Nanobody substitutions against a bacterial KTSC domain-containing protein

The target was a KTSC domain-containing protein from bacteria: MNNYGVEMIPVRSSNVQEIGYDEENQELYVRFIKNNSLYRYNGVPIAEFYGLQNASSVGGYLNENIKKGPYAYQQLE

The starting nanobody, numbered sequentially along its chain, was: QVKLEESGGGSVQAGGSLRLSCAASGHISSIGVKGWFRQVPGKEREGVARIISENDRTWYADSVRDRFTISQDNAKNTVYLQMNSLKLEDTAIYYCTLLGLDLSLGRSPYRVWGQGTQVTVSS

Structure prediction before any mutation:
Amino acid sequence: MNNYGVEMIPVRSSNVQEIGYDEENQELYVRFIKNNSLYRYNGVPIAEFYGLQNASSVGGYLNENIKKGPYAYQQLE
Amino acid sequence: QVKLEESGGGSVQAGGSLRLSCAASGHISSIGVKGWFRQVPGKEREGVARIISENDRTWYADSVRDRFTISQDNAKNTVYLQMNSLKLEDTAIYYCTLLGLDLSLGRSPYRVWGQGTQVTVSS
Repeated sequence: MNNYGVEMIPVRSSNVQEIGYDEENQELYVRFIKNNSLYRYNGVPIAEFYGLQNASSVGGYLNENIKKGPYAYQQLE
Repeated sequence: QVKLEESGGGSVQAGGSLRLSCAASGHISSIGVKGWFRQVPGKEREGVARIISENDRTWYADSVRDRFTISQDNAKNTVYLQMNSLKLEDTAIYYCTLLGLDLSLGRSPYRVWGQGTQVTVSS
């Protein structure tokens, strides 16, 4: 559970520590390894979260589909 | 199973226009993301445009912004790419893709790719 009430799921990645999704608000949470930073991406369909969770490369999916997508974001931590 | 069929590709002179269509068959989730990627042989594929199925929000690669327009007709399960002011560097194979969610138990994601349609821009 992060500080925003969202369950975080560990992932195997050199770049990403854990991901979470708030289905009610369509918000994707990503915690990065380097600085323990937490980002929130807005307006993310849940299909992207499950796609990210099942990706062969979590970092690759994030770059190709989320960062290059119609999703505004904020750093929260 | 969901299948995607692209149409509308072909040859055009620089400065011209083409409209690509991608029709989906089978059961299509209302939740997901549709898009267009392109690939020049020997290079990595690149995303061109994406549209969110449920709210029509769009994204474009910088190289095509203001020249290409993605749209969808959810009643016909079709996504379109209007390509204006075409340039030589737009020459590529264009692939339609659909990311959807199977809402049965497990809520499993699925991604489908079309066979691709060639776009060739000549001077």

Every structure and every verdict on binding here came from a computed prediction of the interface, not from measurement.

The first mutant, W59Y in CDR2, scored below the starting design, which remained the baseline. The tryptophan had rested against the target's K68, G69 and P70. In a shifted pose, tyrosine instead hydrogen-bonded to target Q26 and touched G43, while binder V33, I52 and R57 each lost a contact. The broader indole ring probably helped seat the nanobody on this loop.

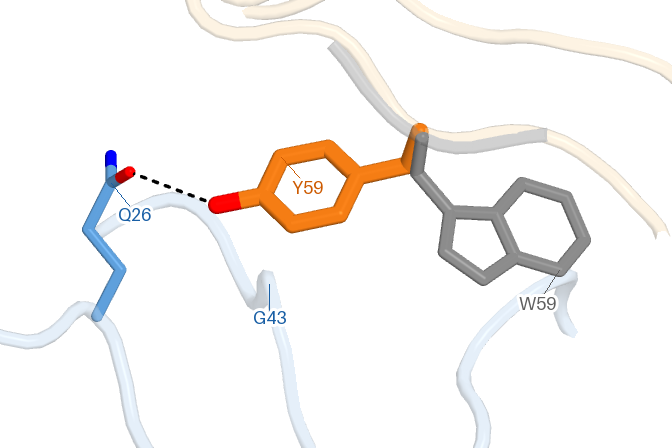
W59Y near target Q26 and G43, with the old binder laid onto the new pose, the old side chain gray, the new one orange and target residues blue. In every panel, a dashed line is a polar contact in that particular model; a bond that most other predictions lack is treated as absent in the text.

V33F + R50Y + L101I scored far below the baseline and gave no reliable pose. Binder V33 (CDR1) had touched target E48, and L101 (CDR3) had touched A47 and Y50. Binder R50 (CDR2) had made a salt bridge to E48 and a hydrogen bond to N65. Lost charge and added bulk were both plausible causes, but could not be separated.

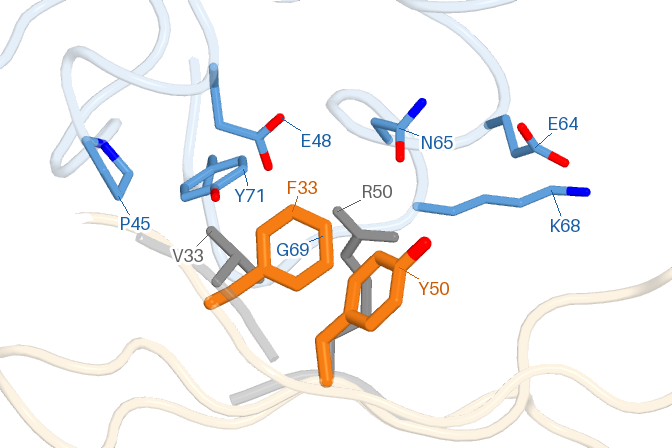
R50Y and V33F laid onto the earlier design's pose, near target E48, E64, N65 and Y71.

For G100W in CDR3, the predicted effect was negative. Glycine had only grazed target A47, and tryptophan found no consistent partner, while binder R107 lost its salt bridge to target E23. The large ring may have disturbed the loop without offering anything in return.

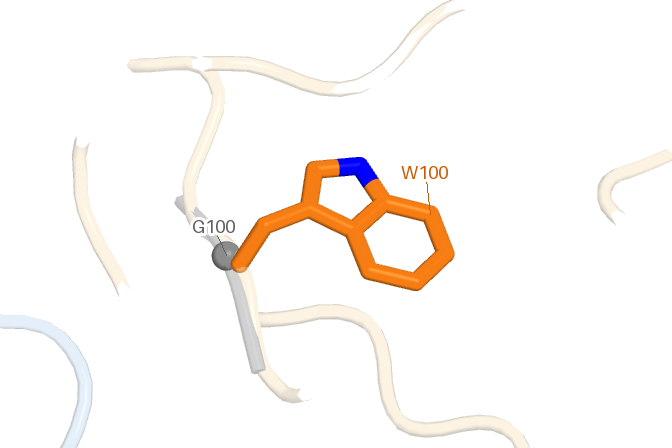
G100W, with no target residue close enough to be drawn.

G100V + S108E + P109V, all in CDR3, scored above the baseline and replaced it. Neither V100 nor E108 held a steady target contact. Proline 109 had lain against target Y50 and G51, whereas valine lay against A47 and Y50, and binder L101 gave up its contact with A47. A compact hydrophobic side chain plausibly suited this helix face, although the gain belonged to the three substitutions together.

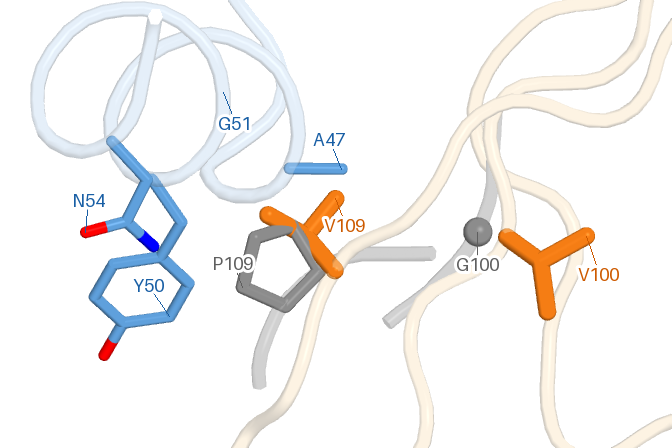
P109V and G100V with target A47, Y50, G51 and N54.

R50A + I52M + L99Q scored far below the new baseline, and the mutant could not be placed with confidence. In that baseline, binder R50 hydrogen-bonded to target N65 and the backbone of E64 and K68. Binder I52 (CDR2) sat against target P45, P70 and Y71, and L99 (CDR3) against A47 and E48. Alanine removed the side-chain hydrogen bond donors and glutamine made a greasy contact polar, so several explanations were possible.

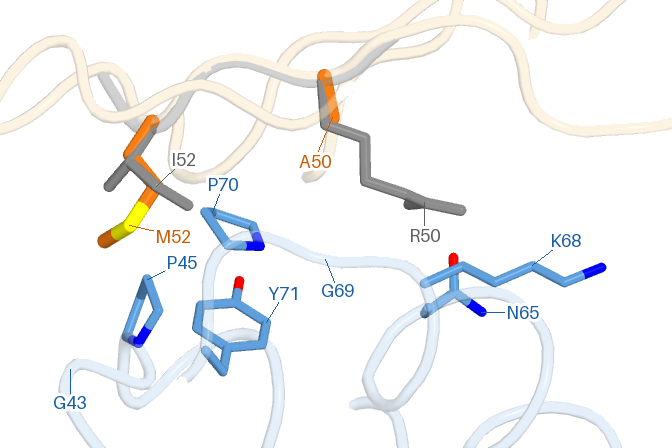
I52M and R50A laid onto the earlier design's pose, near target P45, N65, K68, P70 and Y71.

L99F alone had a strongly negative predicted effect. Leucine had fitted against target A47 and E48, but phenylalanine yielded no dependable pose. Since both are hydrophobic, shape was the likelier problem: a rigid, flat ring may not fit where a branched chain did.

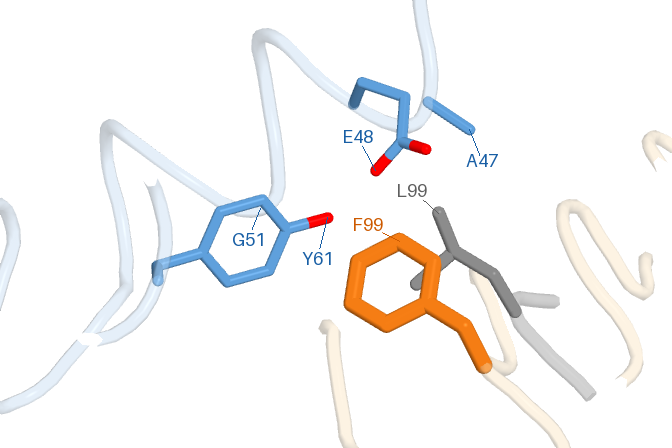
L99F with target A47, E48, G51 and Y61.

R50L also scored far below the baseline, with no trustworthy pose. Leucine could not replace arginine's hydrogen bonds to target N65 and the backbone of E64 and K68. Backbone carbonyls at the end of a helix attract positively charged donors, which suggested why a shorter, nonpolar side chain fared badly.

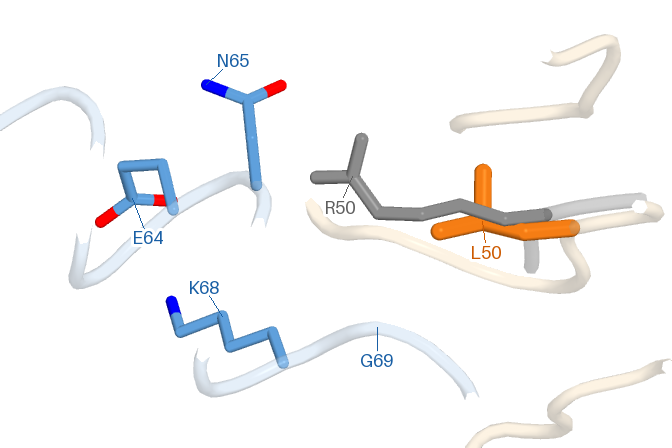
R50L with target E64, N65, K68 and G69.

The predicted effect of L99Y + R107I + V109L was strongly negative, and the binding pose became uncertain. These CDR3 residues had all met one target helix: L99 at A47 and E48, V109 at A47 and Y50, and R107 through packing and a hydrogen bond at Y50. Another ring at binder position 99 was a suspect, though isoleucine at 107 also removed a hydrogen bond donor.

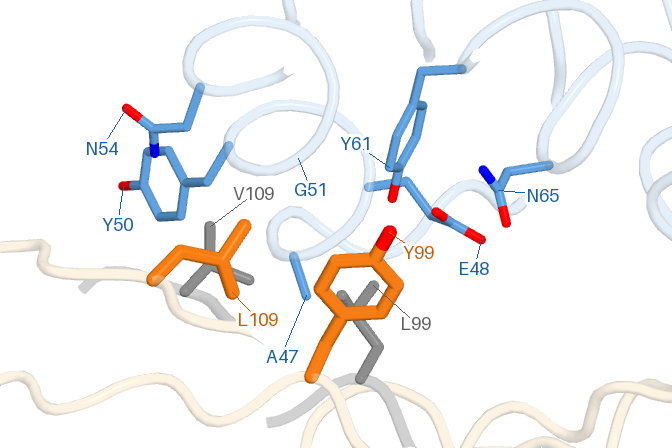
V109L and L99Y with target A47, E48, Y50, G51 and Y61.

G32A in CDR1 scored above the baseline and was carried forward. Glycine had brushed target P45, and alanine lightly touched both P45 and A47. The added methyl group may have filled a small gap or steadied the loop, but such faint contacts did not fully explain the gain.

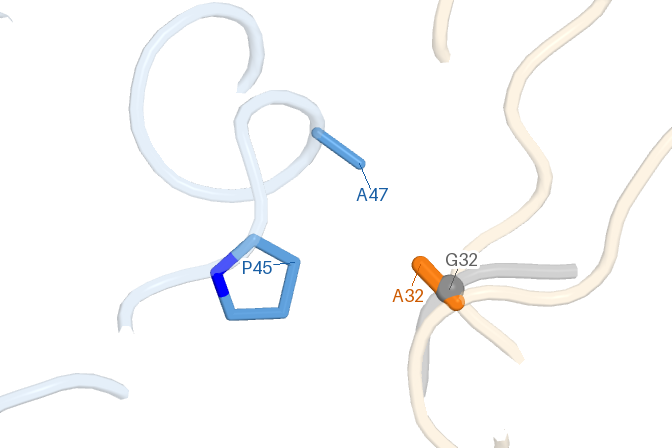
G32A with target P45 and A47.

On its own, L99Y scored far below the updated baseline. Leucine's packing on target A47 and E48 gave way to a complex that could not be modelled reliably. Tyrosine thus behaved like phenylalanine, supporting the inference that this spot did not accommodate an aromatic ring. It could also have accounted for the earlier triple mutant containing it.

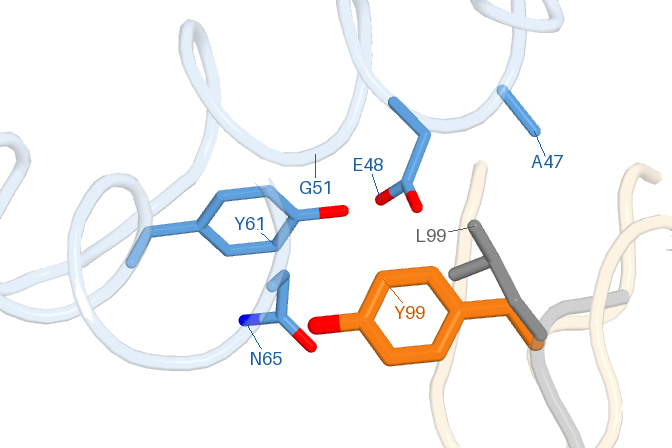
L99Y with target A47, E48, G51, Y61 and N65.

V33L had a negative predicted effect. Valine had packed against target E48, whereas the longer leucine only skimmed E48 and Y71. Binder R50 gained a salt bridge to target E64, but framework R45 lost its own to that residue, and binder E54 lost its hydrogen bond to target Q26. One extra carbon apparently unsettled contacts well beyond its own site.

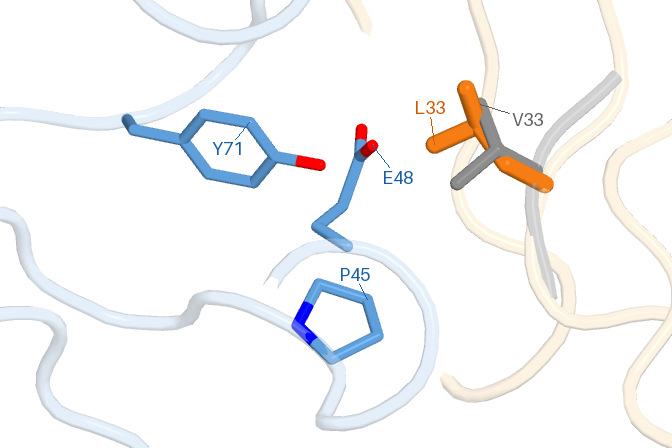
V33L with target P45, E48 and Y71.

I52Y + R107F + V109L scored far below the baseline, leaving no credible pose. Isoleucine had nestled among target P45, P70 and Y71, where tyrosine may have been too large. However, phenylalanine could not keep R107's hydrogen bond to target Y50, and leucine enlarged the side chain facing A47 and Y50, so the cause stayed unresolved.

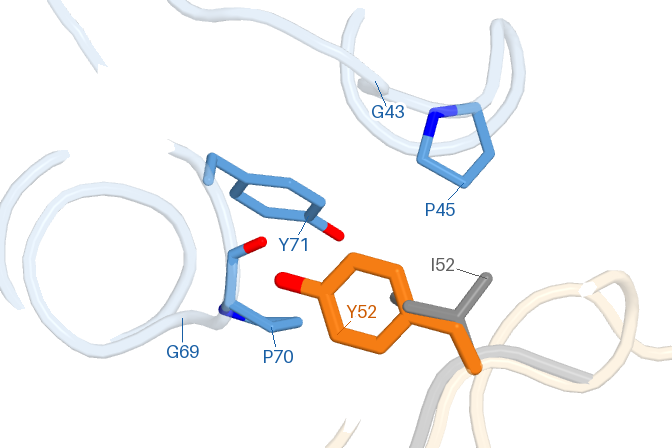
I52Y laid onto the earlier design's pose, near target P45, G69, P70 and Y71.

For R57Y + L99Y + L101R, the predicted effect was again strongly negative, with no settled pose. Binder R57 (CDR2) had leaned on target P70, and the two leucines had covered A47, E48 and Y50. Arginine at 101 brought charge to a hydrophobic contact, but L99Y had been just as disruptive alone, so little could be learned about its companions.

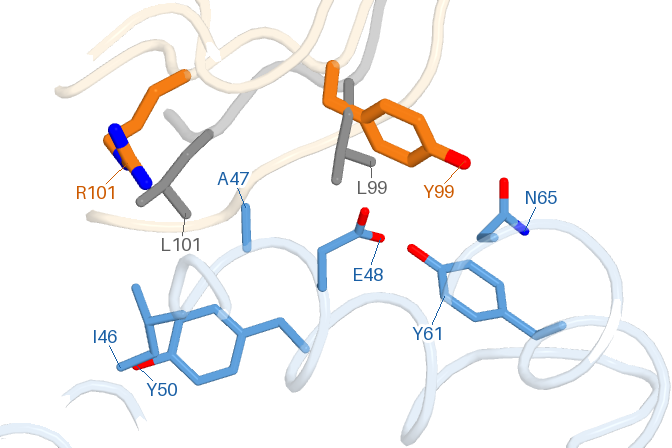
L99Y and L101R laid onto the earlier design's pose, near target A47, E48, Y50 and Y61.

I52F + L99N + R107P fell far below the baseline and could not be positioned reliably. It put a ring where isoleucine had met target P45, P70 and Y71, and a polar amide where leucine had met A47 and E48. Proline also removed the hydrogen bond to target Y50 and would constrain the CDR3 backbone. Any of these could have contributed.

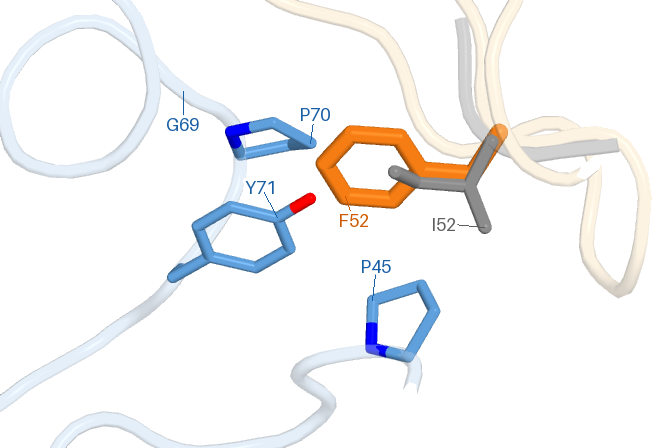
I52F laid onto the earlier design's pose, near target P45, G69, P70 and Y71.

R57S scored about level with the baseline and was not kept. Serine touched target P70 much as arginine had, suggesting that this contact needed neither a long side chain nor a positive charge.

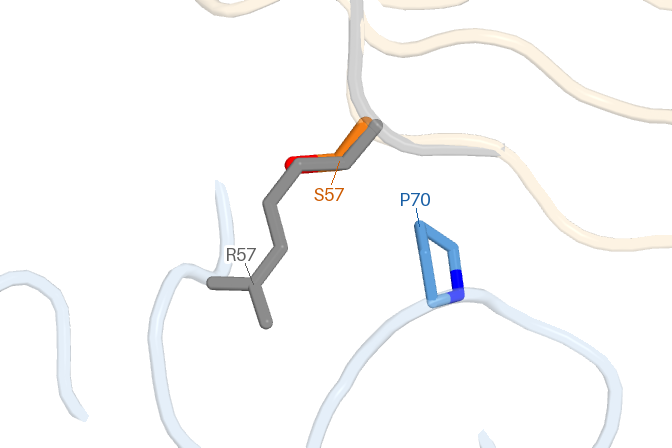
R57S with target P70.

R50K had a positive predicted effect and became the baseline. Lysine kept the hydrogen bonds to the backbone of target E64 and K68, gave up arginine's contacts with N65, and packed against K68. Elsewhere, binder R45 lost its salt bridge to target E64, and R111 lost a hydrogen bond to Y61. Set beside R50L, this suggested that a long, positively charged donor mattered here. Lysine's slimmer tip may have fitted better, though the contacts alone did not explain the gain.

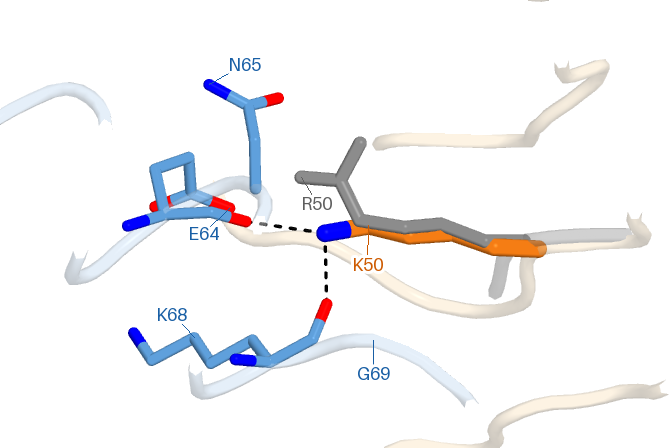
R50K with target E64, N65, K68 and G69.

The best design therefore carried G32A + R50K + G100V + S108E + P109V. It scored far above the starting design and had a confidently predicted interface. Its sequence was: QVKLEESGGGSVQAGGSLRLSCAASGHISSIAVKGWFRQVPGKEREGVAKIISENDRTWYADSVRDRFTISQDNAKNTVYLQMNSLKLEDTAIYYCTLLVLDLSLGREVYRVWGQGTQVTVSS

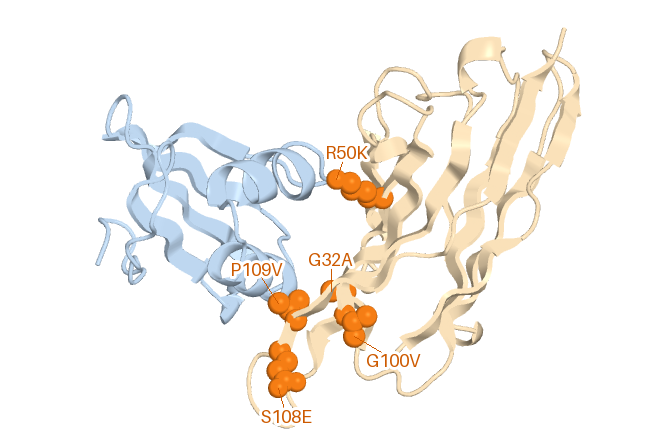
The whole final complex, with the target pale blue, the binder pale orange and side chains that differ from the start as orange spheres.

Against this target, the predictions favored closely fitting aliphatic side chains on the helix bearing A47, E48 and Y50. The clearest cases were leucine at binder position 99 and valine at 33, while L101, V109 and R107 completed that surface with less direct evidence. A small alanine was preferred to glycine at 32. At binder position 50, they favored a positively charged donor reaching the backbone of target E64 and K68, with lysine ahead of arginine.

On the target's K68 to Y71 loop, the predictions favored tryptophan over tyrosine at binder position 59. Binder I52 bridged target P45, P70 and Y71, although it was never changed alone. Around these, framework F37 packed on target E64, and binder E54 and R111 hydrogen-bonded to target Q26 and N65, respectively. Position 57 tolerated serine. The changes to avoid, by these predictions, were aromatic rings at binder position 99, a nonpolar residue at 50, extra bulk at 33 and tryptophan at 100.